# Redesigning a minibinder against phosphoheptose isomerase

The target is phosphoheptose isomerase from Bacillota; the sequence used may be one domain of it.

Target sequence: MFRRDTMKQIFTHLDQTEYTRTGGEGASYAALLEQFFLVKRERRMVYFIGNGGSAGIATHMSADFLKNGGMRTHSMLEPTTLTCLGNDFGYDFVFSRQLEIIADEGDLLVAISSSGNSPNIVNATQVAREKGCQIVTFTGFKGDNKLRGMGDINVYVPCMEYGPVESIHNMILQQLVDDIVARDGMGMK

Starting binder, 66 residues: MRRETLEMMLTHAGERLSPEERKRFDKLYDKLMDGTVNDLSDEEFDELLSLMPGSPIGRIAAYYNN

In silico complex, binder last:
Amino acid sequence: MFRRDTMKQIFTHLDQTEYTRTGGEGASYAALLEQFFLVKRERRMVYFIGNGGSAGIATHMSADFLKNGGMRTHSMLEPTTLTCLGNDFGYDFVFSRQLEIIADEGDLLVAISSSGNSPNIVNATQVAREKGCQIVTFTGFKGDNKLRGMGDINVYVPCMEYGPVESIHNMILQQLVDDIVARDGMGMK
Amino acid sequence: MRRETLEMMLTHAGERLSPEERKRFDKLYDKLMDGTVNDLSDEEFDELLSLMPGSPIGRIAAYYNN
Repeated sequence: MFRRDTMKQIFTHLDQTEYTRTGGEGASYAALLEQFFLVKRERRMVYFIGNGGSAGIATHMSADFLKNGGMRTHSMLEPTTLTCLGNDFGYDFVFSRQLEIIADEGDLLVAISSSGNSPNIVNATQVAREKGCQIVTFTGFKGDNKLRGMGDINVYVPCMEYGPVESIHNMILQQLVDDIVARDGMGMK
Repeated sequence: MRRETLEMMLTHAGERLSPEERKRFDKLYDKLMDGTVNDLSDEEFDELLSLMPGSPIGRIAAYYNN
């Protein structure tokens, strides 16, 4: 397996990654990091959601932000809850139905979707906005996806392949954890 | 905002290096950022990756090596 070509593709799409802010300016990695620090300082909940490979990112990053980042996280992927809500209300609502009950003003939703159009992610993001949550979206594929216009900050990877998109979403989230850990270490005294 | 993510990740990875490693890293960084990743030779790109083993980039590179 020639890994060099895959890593060069990832470097190329990292170069093309865009940060945008709905209804404003000033979106950047630095702004995204500061949003996470605000949530941590105020001891708000962070909800991670995604489907398929992005569900894997959601559960992994929920654990890393909790364990290493010292943040109050929830991945919303408990199997009993998913089957109950999916059976009773439909899979389009398995995340939104949880947020309707659990989310409070000032909490953070991290919505991860390569297409940016998955109905259960879009529905959850709408509910989070109605509840007064802060919202960060991670998208890829086509740049006109729904989620790109629904968050405070959108991270967009202009790539039509799941693998590179998911890898870059994971890289950025991991860098956020590492930077939170680094700043906490500097402020331990 | 183009290149912000790559620049940020490379800068953070470079902060972890010894002074000697940092000199080599900076030369590769400058060449990459003056152009694109495709301006690095295969050997230069492999060297750049080898200088970032604990970074998010390095962890993903290790994943694809399996």

Every structure and every outcome described here was computed; none of it was measured in an assay.

## Round 1: L49→Y

The first substitution, L49→Y, was in helix 3 of the binder. It was expected to hurt binding, so the starting design remained the parent. L49 had packed against the target's M7 and F11, whereas Y49 had no lasting contact with the target. Neighboring L48 also lost F11, although M52 picked it up and I57 reached the target's L14. Tyrosine's larger, more polar side chain probably fitted this greasy spot less well than leucine.

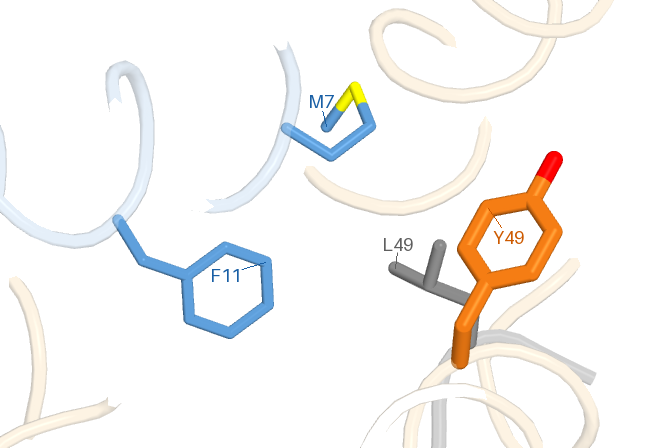
Close-up of L49→Y near the target's M7 and F11, with the old side chain in gray, the new one in orange and the target's residues in blue. These views use one predicted model apiece and draw its polar contacts as dashes; the text goes by what most predictions agree on, which may be fewer bonds.

## Round 2: F45→M

F45→M, also in helix 3, was expected to hurt too, and the parent stayed in place. F45 lay against the target's R4, M7, K8 and F11. M45 kept all of these but R4. Around it, the binder's D42 lost its salt bridge with the target's K8 and L49 lost F11, while D46 gained a salt bridge with the target's R3. Methionine is nonpolar but lacks an aromatic ring, which may be why it was a poorer substitute here.

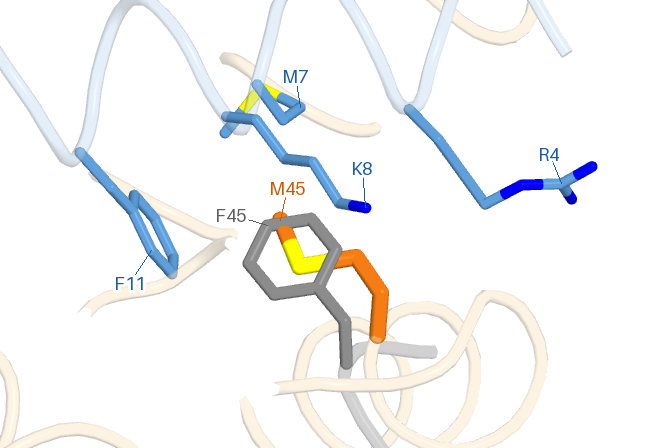
Close-up of F45→M near the target's R4, M7, K8 and F11.

## Round 3: M1→R, R3→I, V37→E, A61→V

This round combined M1→R and R3→I in the N-terminal loop, V37→E in the loop before helix 3, and A61→V in helix 4. Together they were expected to hurt badly, and the parent was kept. The variant's placement on the target could not be predicted reliably, so only the lost contacts can be discussed. R3 had formed a salt bridge with the target's D15, V37 had packed on K8 and F11, and A61 had sat against M7. Isoleucine cannot replace the charge of R3, a likely part of the loss, but the four effects cannot be separated.

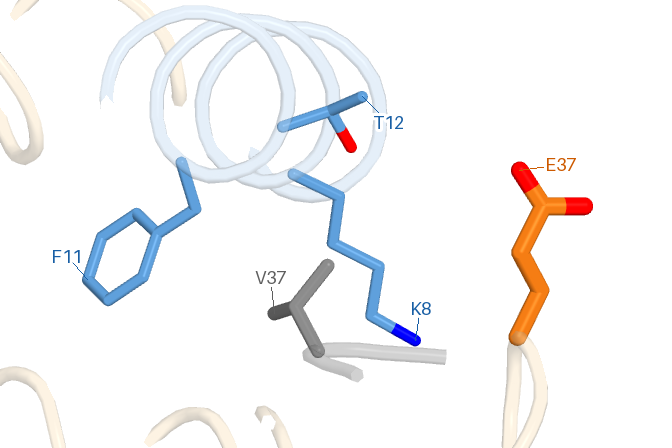
Close-up of V37→E, with the variant laid onto the parent's pose, near the target's K8, F11 and T12.

## Round 4: R3→Y, F45→Y, P56→I, N65→E

Four substitutions came together again: R3→Y in the N-terminal loop, F45→Y in helix 3, and P56→I and N65→E in helix 4. The set was expected to hurt severely, leaving the parent unchanged. In the parent, R3 paired with the target's D15, F45 covered R4, M7, K8 and F11, P56 packed on M171, Q174 and Q175, and N65 made only slight contact with R3 of the target. No reliable placement emerged for the variant. Losing the positive charge opposite D15 may have contributed, but no single change can be blamed.

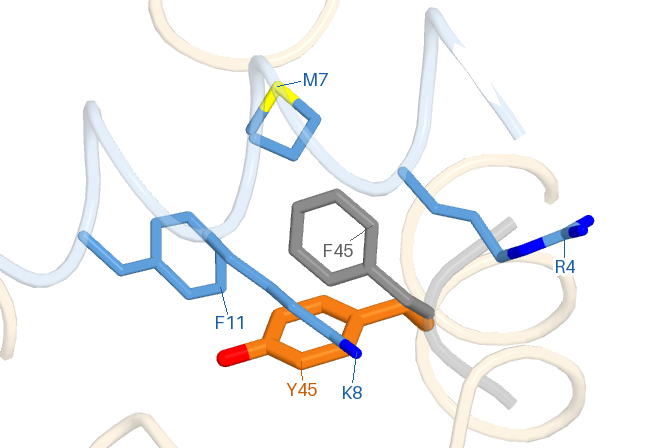
Close-up of F45→Y near the target's R4, M7, K8 and F11.

## Round 5: M1→E, R2→K, E4→K, M9→Q

Here M1→E and R2→K changed the N-terminal loop, while E4→K and M9→Q changed helix 1. The combination was expected to hurt a great deal, and the parent carried on. E4 had packed on the target's Y19 and S28, with its side chain hydrogen-bonded to the backbone of Y29. M9 had been buried against L14, M171 and I172. M1 had no lasting contact, and R2 only brushed D15. Putting polar glutamine among those nonpolar residues was plausibly costly, though the model gave no dependable pose to show it.

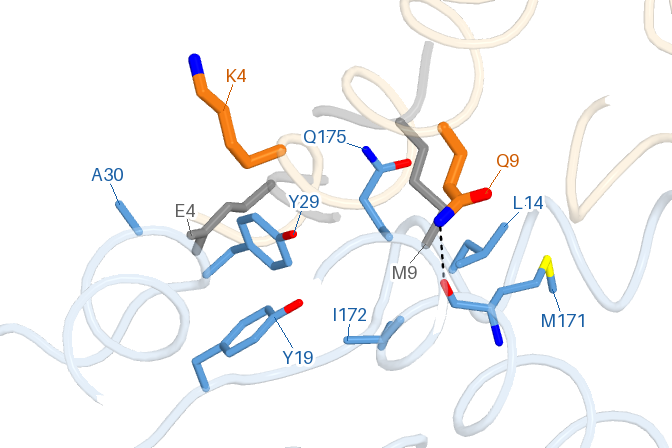
Close-up of M9→Q and E4→K near the target's L14, Y19, Y29, A30, M171, I172 and Q175.

## Round 6: M9→L

M9→L, a lone substitution in helix 1, was expected to help, and the design carrying it became the new parent. L9 still packed on the target's L14 and M171, but exchanged I172 for Q175. Elsewhere, I57 gained M171, while L6 lost D15 and H12 lost its hydrogen bond to Q175. Leucine kept the position nonpolar, which suits its surroundings, but this mixture of gains and losses does not explain why it should beat methionine.

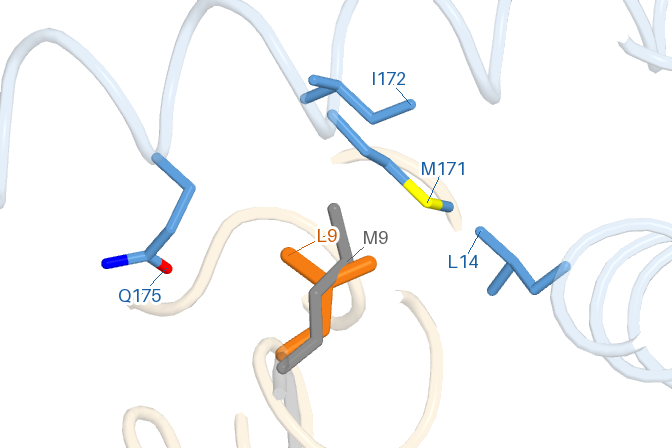
Close-up of M9→L near the target's L14, M171, I172 and Q175.

## Round 7: M8→Y, D46→V, I60→L, A62→R

Built on the L9 parent, this round joined M8→Y in helix 1, D46→V in helix 3, and I60→L and A62→R in helix 4. It was expected to hurt badly, so the parent did not change. M8 had packed on the target's Y29 and Q175, D46 had bridged to R4, and I60 had rested on S167 and M171; A62 had no steady contact. Valine cannot form the salt bridge that D46 made, one likely cost. With no trustworthy pose for the variant, the other contributions remain unknown.

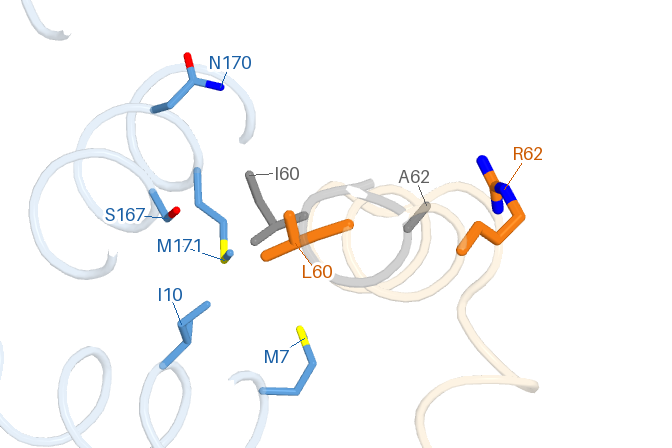
Close-up of I60→L and A62→R near the target's M7, I10, S167, N170 and M171.

## Round 8: M1→S, T36→S, S50→D, N65→S

The next set was M1→S in the N-terminal loop, T36→S in the loop before helix 3, S50→D at helix 3 and N65→S in helix 4. Together they were expected to help, and all four were carried into the new parent. D50 formed a salt bridge with the target's R3, where S50 had no steady contact. The binder's L49 also came to pack on R3, and Y64 on F2. S1 made slight contact with T17, S65 touched R3 as lightly as N65 had, and S36 stayed clear of the target. The opposite charges of D50 and R3 offer a plausible reason for the gain, but the round did not isolate it.

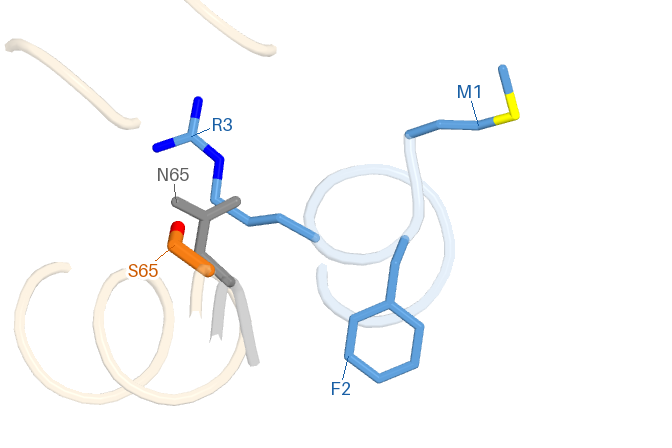
Close-up of N65→S near the target's M1, F2 and R3.

## Round 9: S1→E, E4→K, V37→R, D46→N

This round placed S1→E in the N-terminal loop, E4→K in helix 1, V37→R in the loop before helix 3 and D46→N in helix 3. The outcome was expected to be much worse, and the parent stood. The binder shifted on the target. K4 lost the contacts with Y19, S28 and Y29 and only grazed D15; R37 no longer held K8 and F11; N46 lost D46's salt bridges with the target's R3 and R4. The binder's Y29 and M33 found new packing on F11, and M33 also on K8. Removing the negative charge at position 46, opposite two arginines, was probably unfavorable, though its share is unknown.

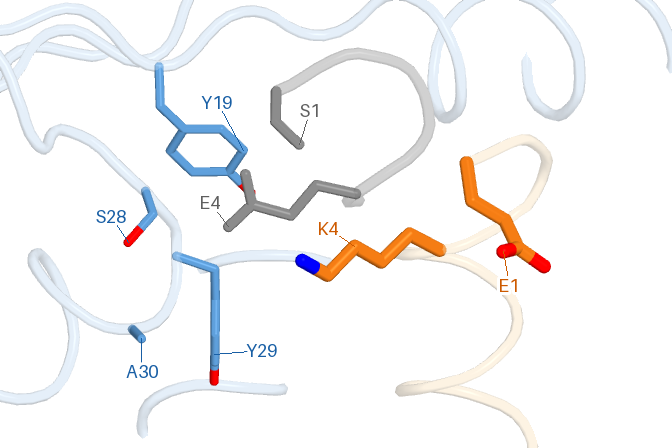
Close-up of E4→K and S1→E near the target's Y19, S28, Y29 and A30.

## Round 10: M8→I, H12→F, L49→M, Y64→R

M8→I and H12→F in helix 1 were combined with L49→M in helix 3 and Y64→R in helix 4. This group was expected to hurt strongly and was not carried forward. In the parent, M8 packed on the target's Y29 and Q175, H12 on Q175, and L49 on R3, M7 and F11. Y64 reached F2, R3, T6, M7's neighbor I10, and hydrogen-bonded to S167. Arginine at 64 would bring a positive charge close to the target's R3, a possible source of repulsion. The variant had no dependable pose with which to check that.

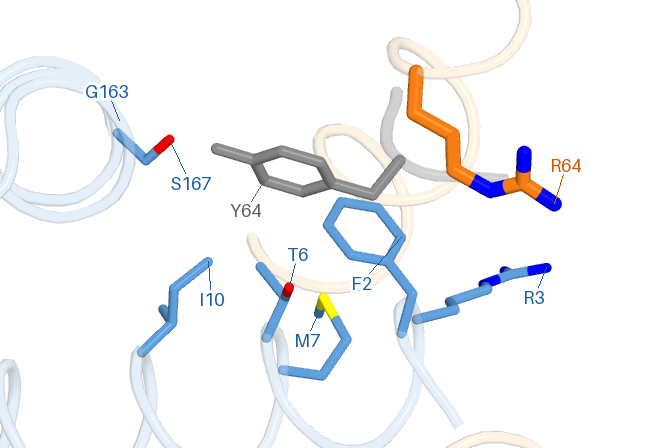
Close-up of Y64→R near the target's F2, R3, T6, M7, I10, G163 and S167.

## Round 11: R3→G, E7→K, L32→V, I60→A

The four substitutions here were R3→G in the N-terminal loop, E7→K in helix 1, L32→V in helix 2 and I60→A in helix 4. As a set they were expected to help, and they all entered the new parent. G3 replaced the arginine's salt bridge to the target's D15 with a backbone-to-backbone hydrogen bond. V32 touched F11 more lightly than L32 had, A60 kept M7 but gave up S167 and M171, and K7, like E7, had no steady contact. L6 regained D15, L48 regained F11, and Y64 added M7, while I57 lost M171. These contacts do not clearly account for the improvement, nor do they show which change mattered.

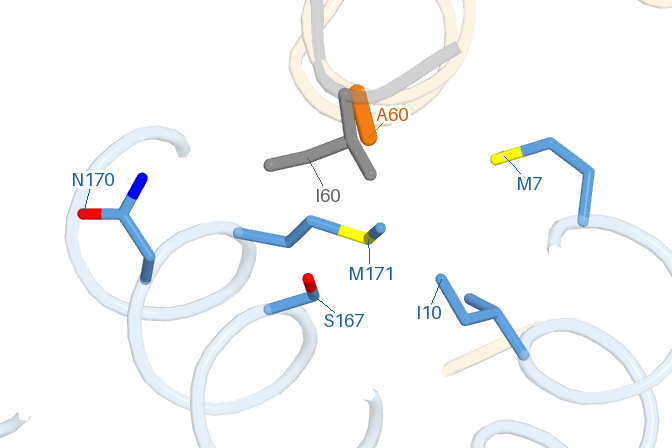
Close-up of I60→A near the target's M7, I10, S167, N170 and M171.

## Round 12: D42→S, F45→L, A60→F, Y64→T

D42→S and F45→L in helix 3 were tried with A60→F and Y64→T in helix 4. The set was expected to be far worse, and the parent was retained. S42 still packed on the target's R4, but D42's salt bridges with R4 and K8 were gone. L45 lost M7 and F11. F60 gained T6, I10, S167 and M171, yet T64 lost F2, I10 and the hydrogen bond to S167. Extra packing at 60 evidently did not offset the whole; the missing charge at 42 may be part of the reason.

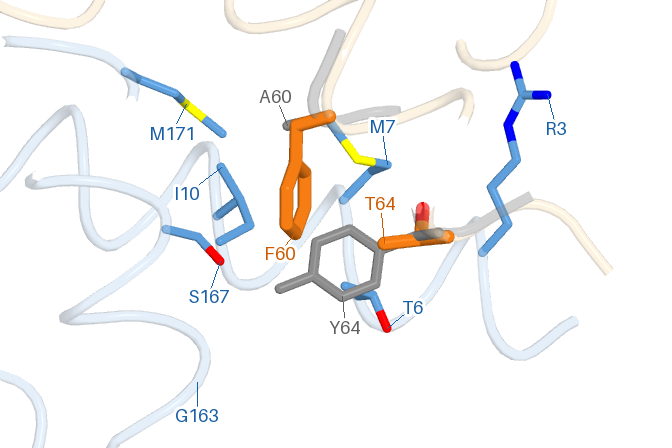
Close-up of Y64→T and A60→F near the target's R3, T6, M7, I10, G163, S167 and M171.

## Round 13: D46→W

D46→W, a single substitution in helix 3, was expected to hurt, and the parent remained. D46 had formed salt bridges with the target's R3 and R4; W46 merely packed on R4. D50 also lost its salt bridge with R3, and T5 its contact with L14. Tryptophan is large but uncharged, so it probably could not make up for the lost pairing with the arginines.

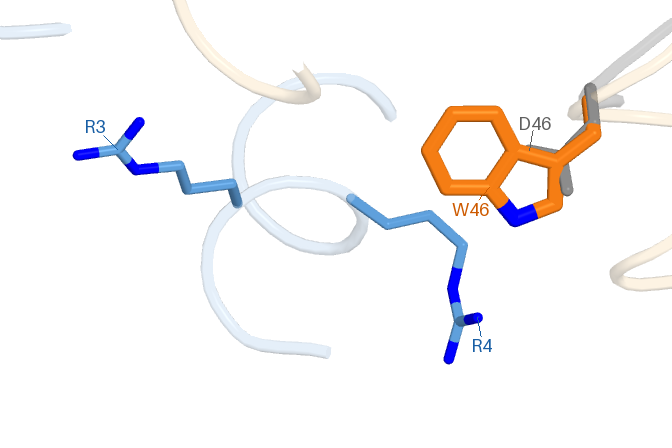
Close-up of D46→W near the target's R3 and R4.

## Round 14: E4→L, L10→M, D42→V, F45→V

This combination changed E4→L and L10→M in helix 1, and D42→V and F45→V in helix 3. It was expected to hurt badly, and the parent was kept. L4 packed on the target's Y29, I172 and Q175, and its backbone hydrogen-bonded to Y19, but the side-chain hydrogen bond of E4 to the backbone of Y29 disappeared. M10 lost F11, V42 lost the salt bridges to R4 and K8, and V45 lost M7 and F11. Replacing an acid with valine beside two basic residues was a likely cost, one of several that cannot be ranked.

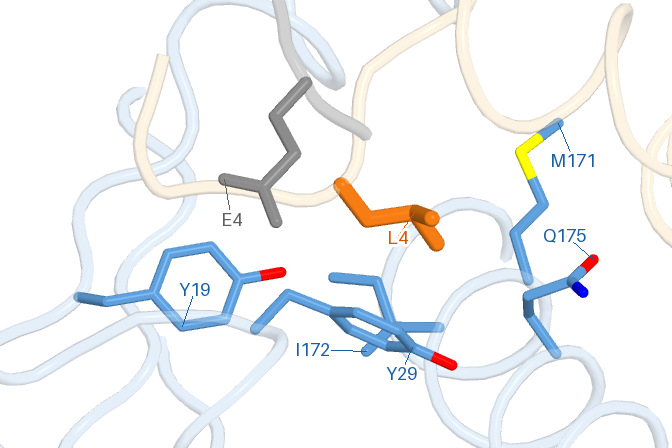
Close-up of E4→L, with the old binder laid onto the new pose, near the target's Y19, Y29, M171, I172 and Q175.

## Round 15: L10→E

L10→E, alone in helix 1, was expected to hurt severely, so the parent was unchanged. L10 had packed on the target's F11; E10 had no steady contact. L9 also lost L14 and M171, and D50 lost its salt bridge with R3. A charged side chain is probably a poor match for the nonpolar ring of F11.

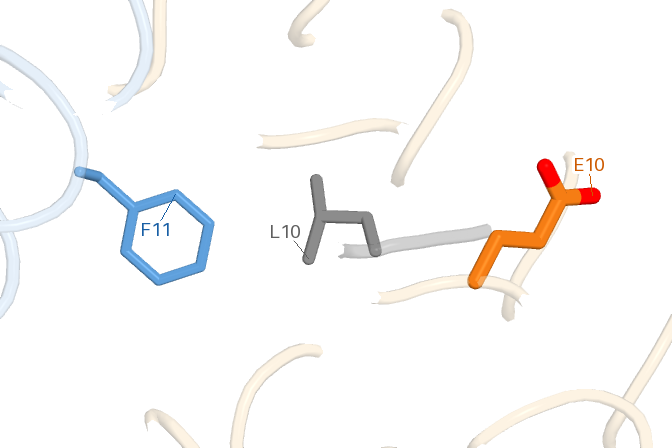
Close-up of L10→E near the target's F11.

## Round 16: R59→Q

R59→Q, in helix 4, was expected to make little difference, and the parent was kept. R59 had only grazed the target's Q174, and Q59 had no steady contact. T5 lost its packing on L14. With so little interaction at position 59 to begin with, a near-neutral result seems reasonable.

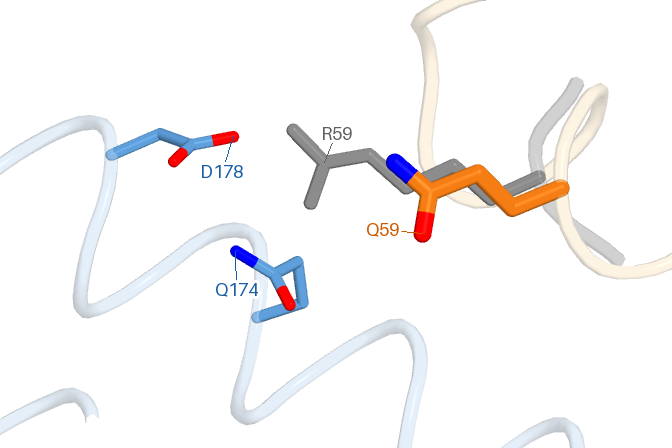
Close-up of R59→Q near the target's Q174 and D178.

## The final design

The best design overall was the parent set in round 11, which was predicted to bind far better than the starting design. It carries M1→S, R3→G, E7→K, M9→L, L32→V, T36→S, S50→D, I60→A and N65→S.

Final binder: SRGETLKMLLTHAGERLSPEERKRFDKLYDKVMDGSVNDLSDEEFDELLDLMPGSPIGRAAAYYSN

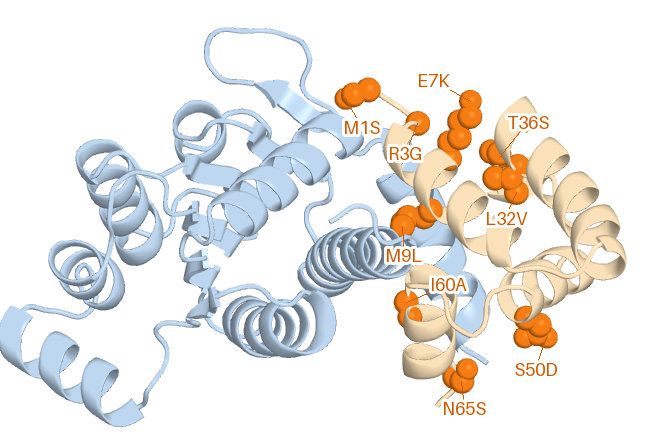
The whole final complex, with the target in pale blue, the binder in pale orange and the side chains that differ from the start shown as orange spheres.

## What this target wants from a binder

The predictions favor a nonpolar core around the target's F11, M7, L14 and M171. Binder positions 10 and 49 are best kept as leucine: L10→E and L49→Y each hurt alone, and methionine at either position appeared only in losing groups. Position 9 should also be nonpolar, with leucine preferred to methionine. Phenylalanine is favored at 45, where methionine hurt alone and tyrosine, leucine and valine all came in losing sets.

Around this core, the target's R3, R4 and K8 call for acidic side chains. D46 has the clearest support, since tryptophan hurt there by itself. D42 and D50 fit the same pattern, but were changed only in groups. At the other end of the interface, E4 is worth keeping for its hydrogen bond to the backbone of Y29; lysine and leucine there appeared only in losing combinations. The same cautious case holds for Y64, which combines packing with a hydrogen bond to S167, and for V37, where both charged replacements were in losing sets.

More contact is not always better. Glycine at position 3 and alanine at 60 belonged to an improving set despite their small size, while phenylalanine at 60 came in a losing one. Position 59 looks tolerant. The main things to avoid are charge facing F11, loss of the acids facing the target's basic patch, and giving any one member of a group credit or blame that only a single substitution could establish.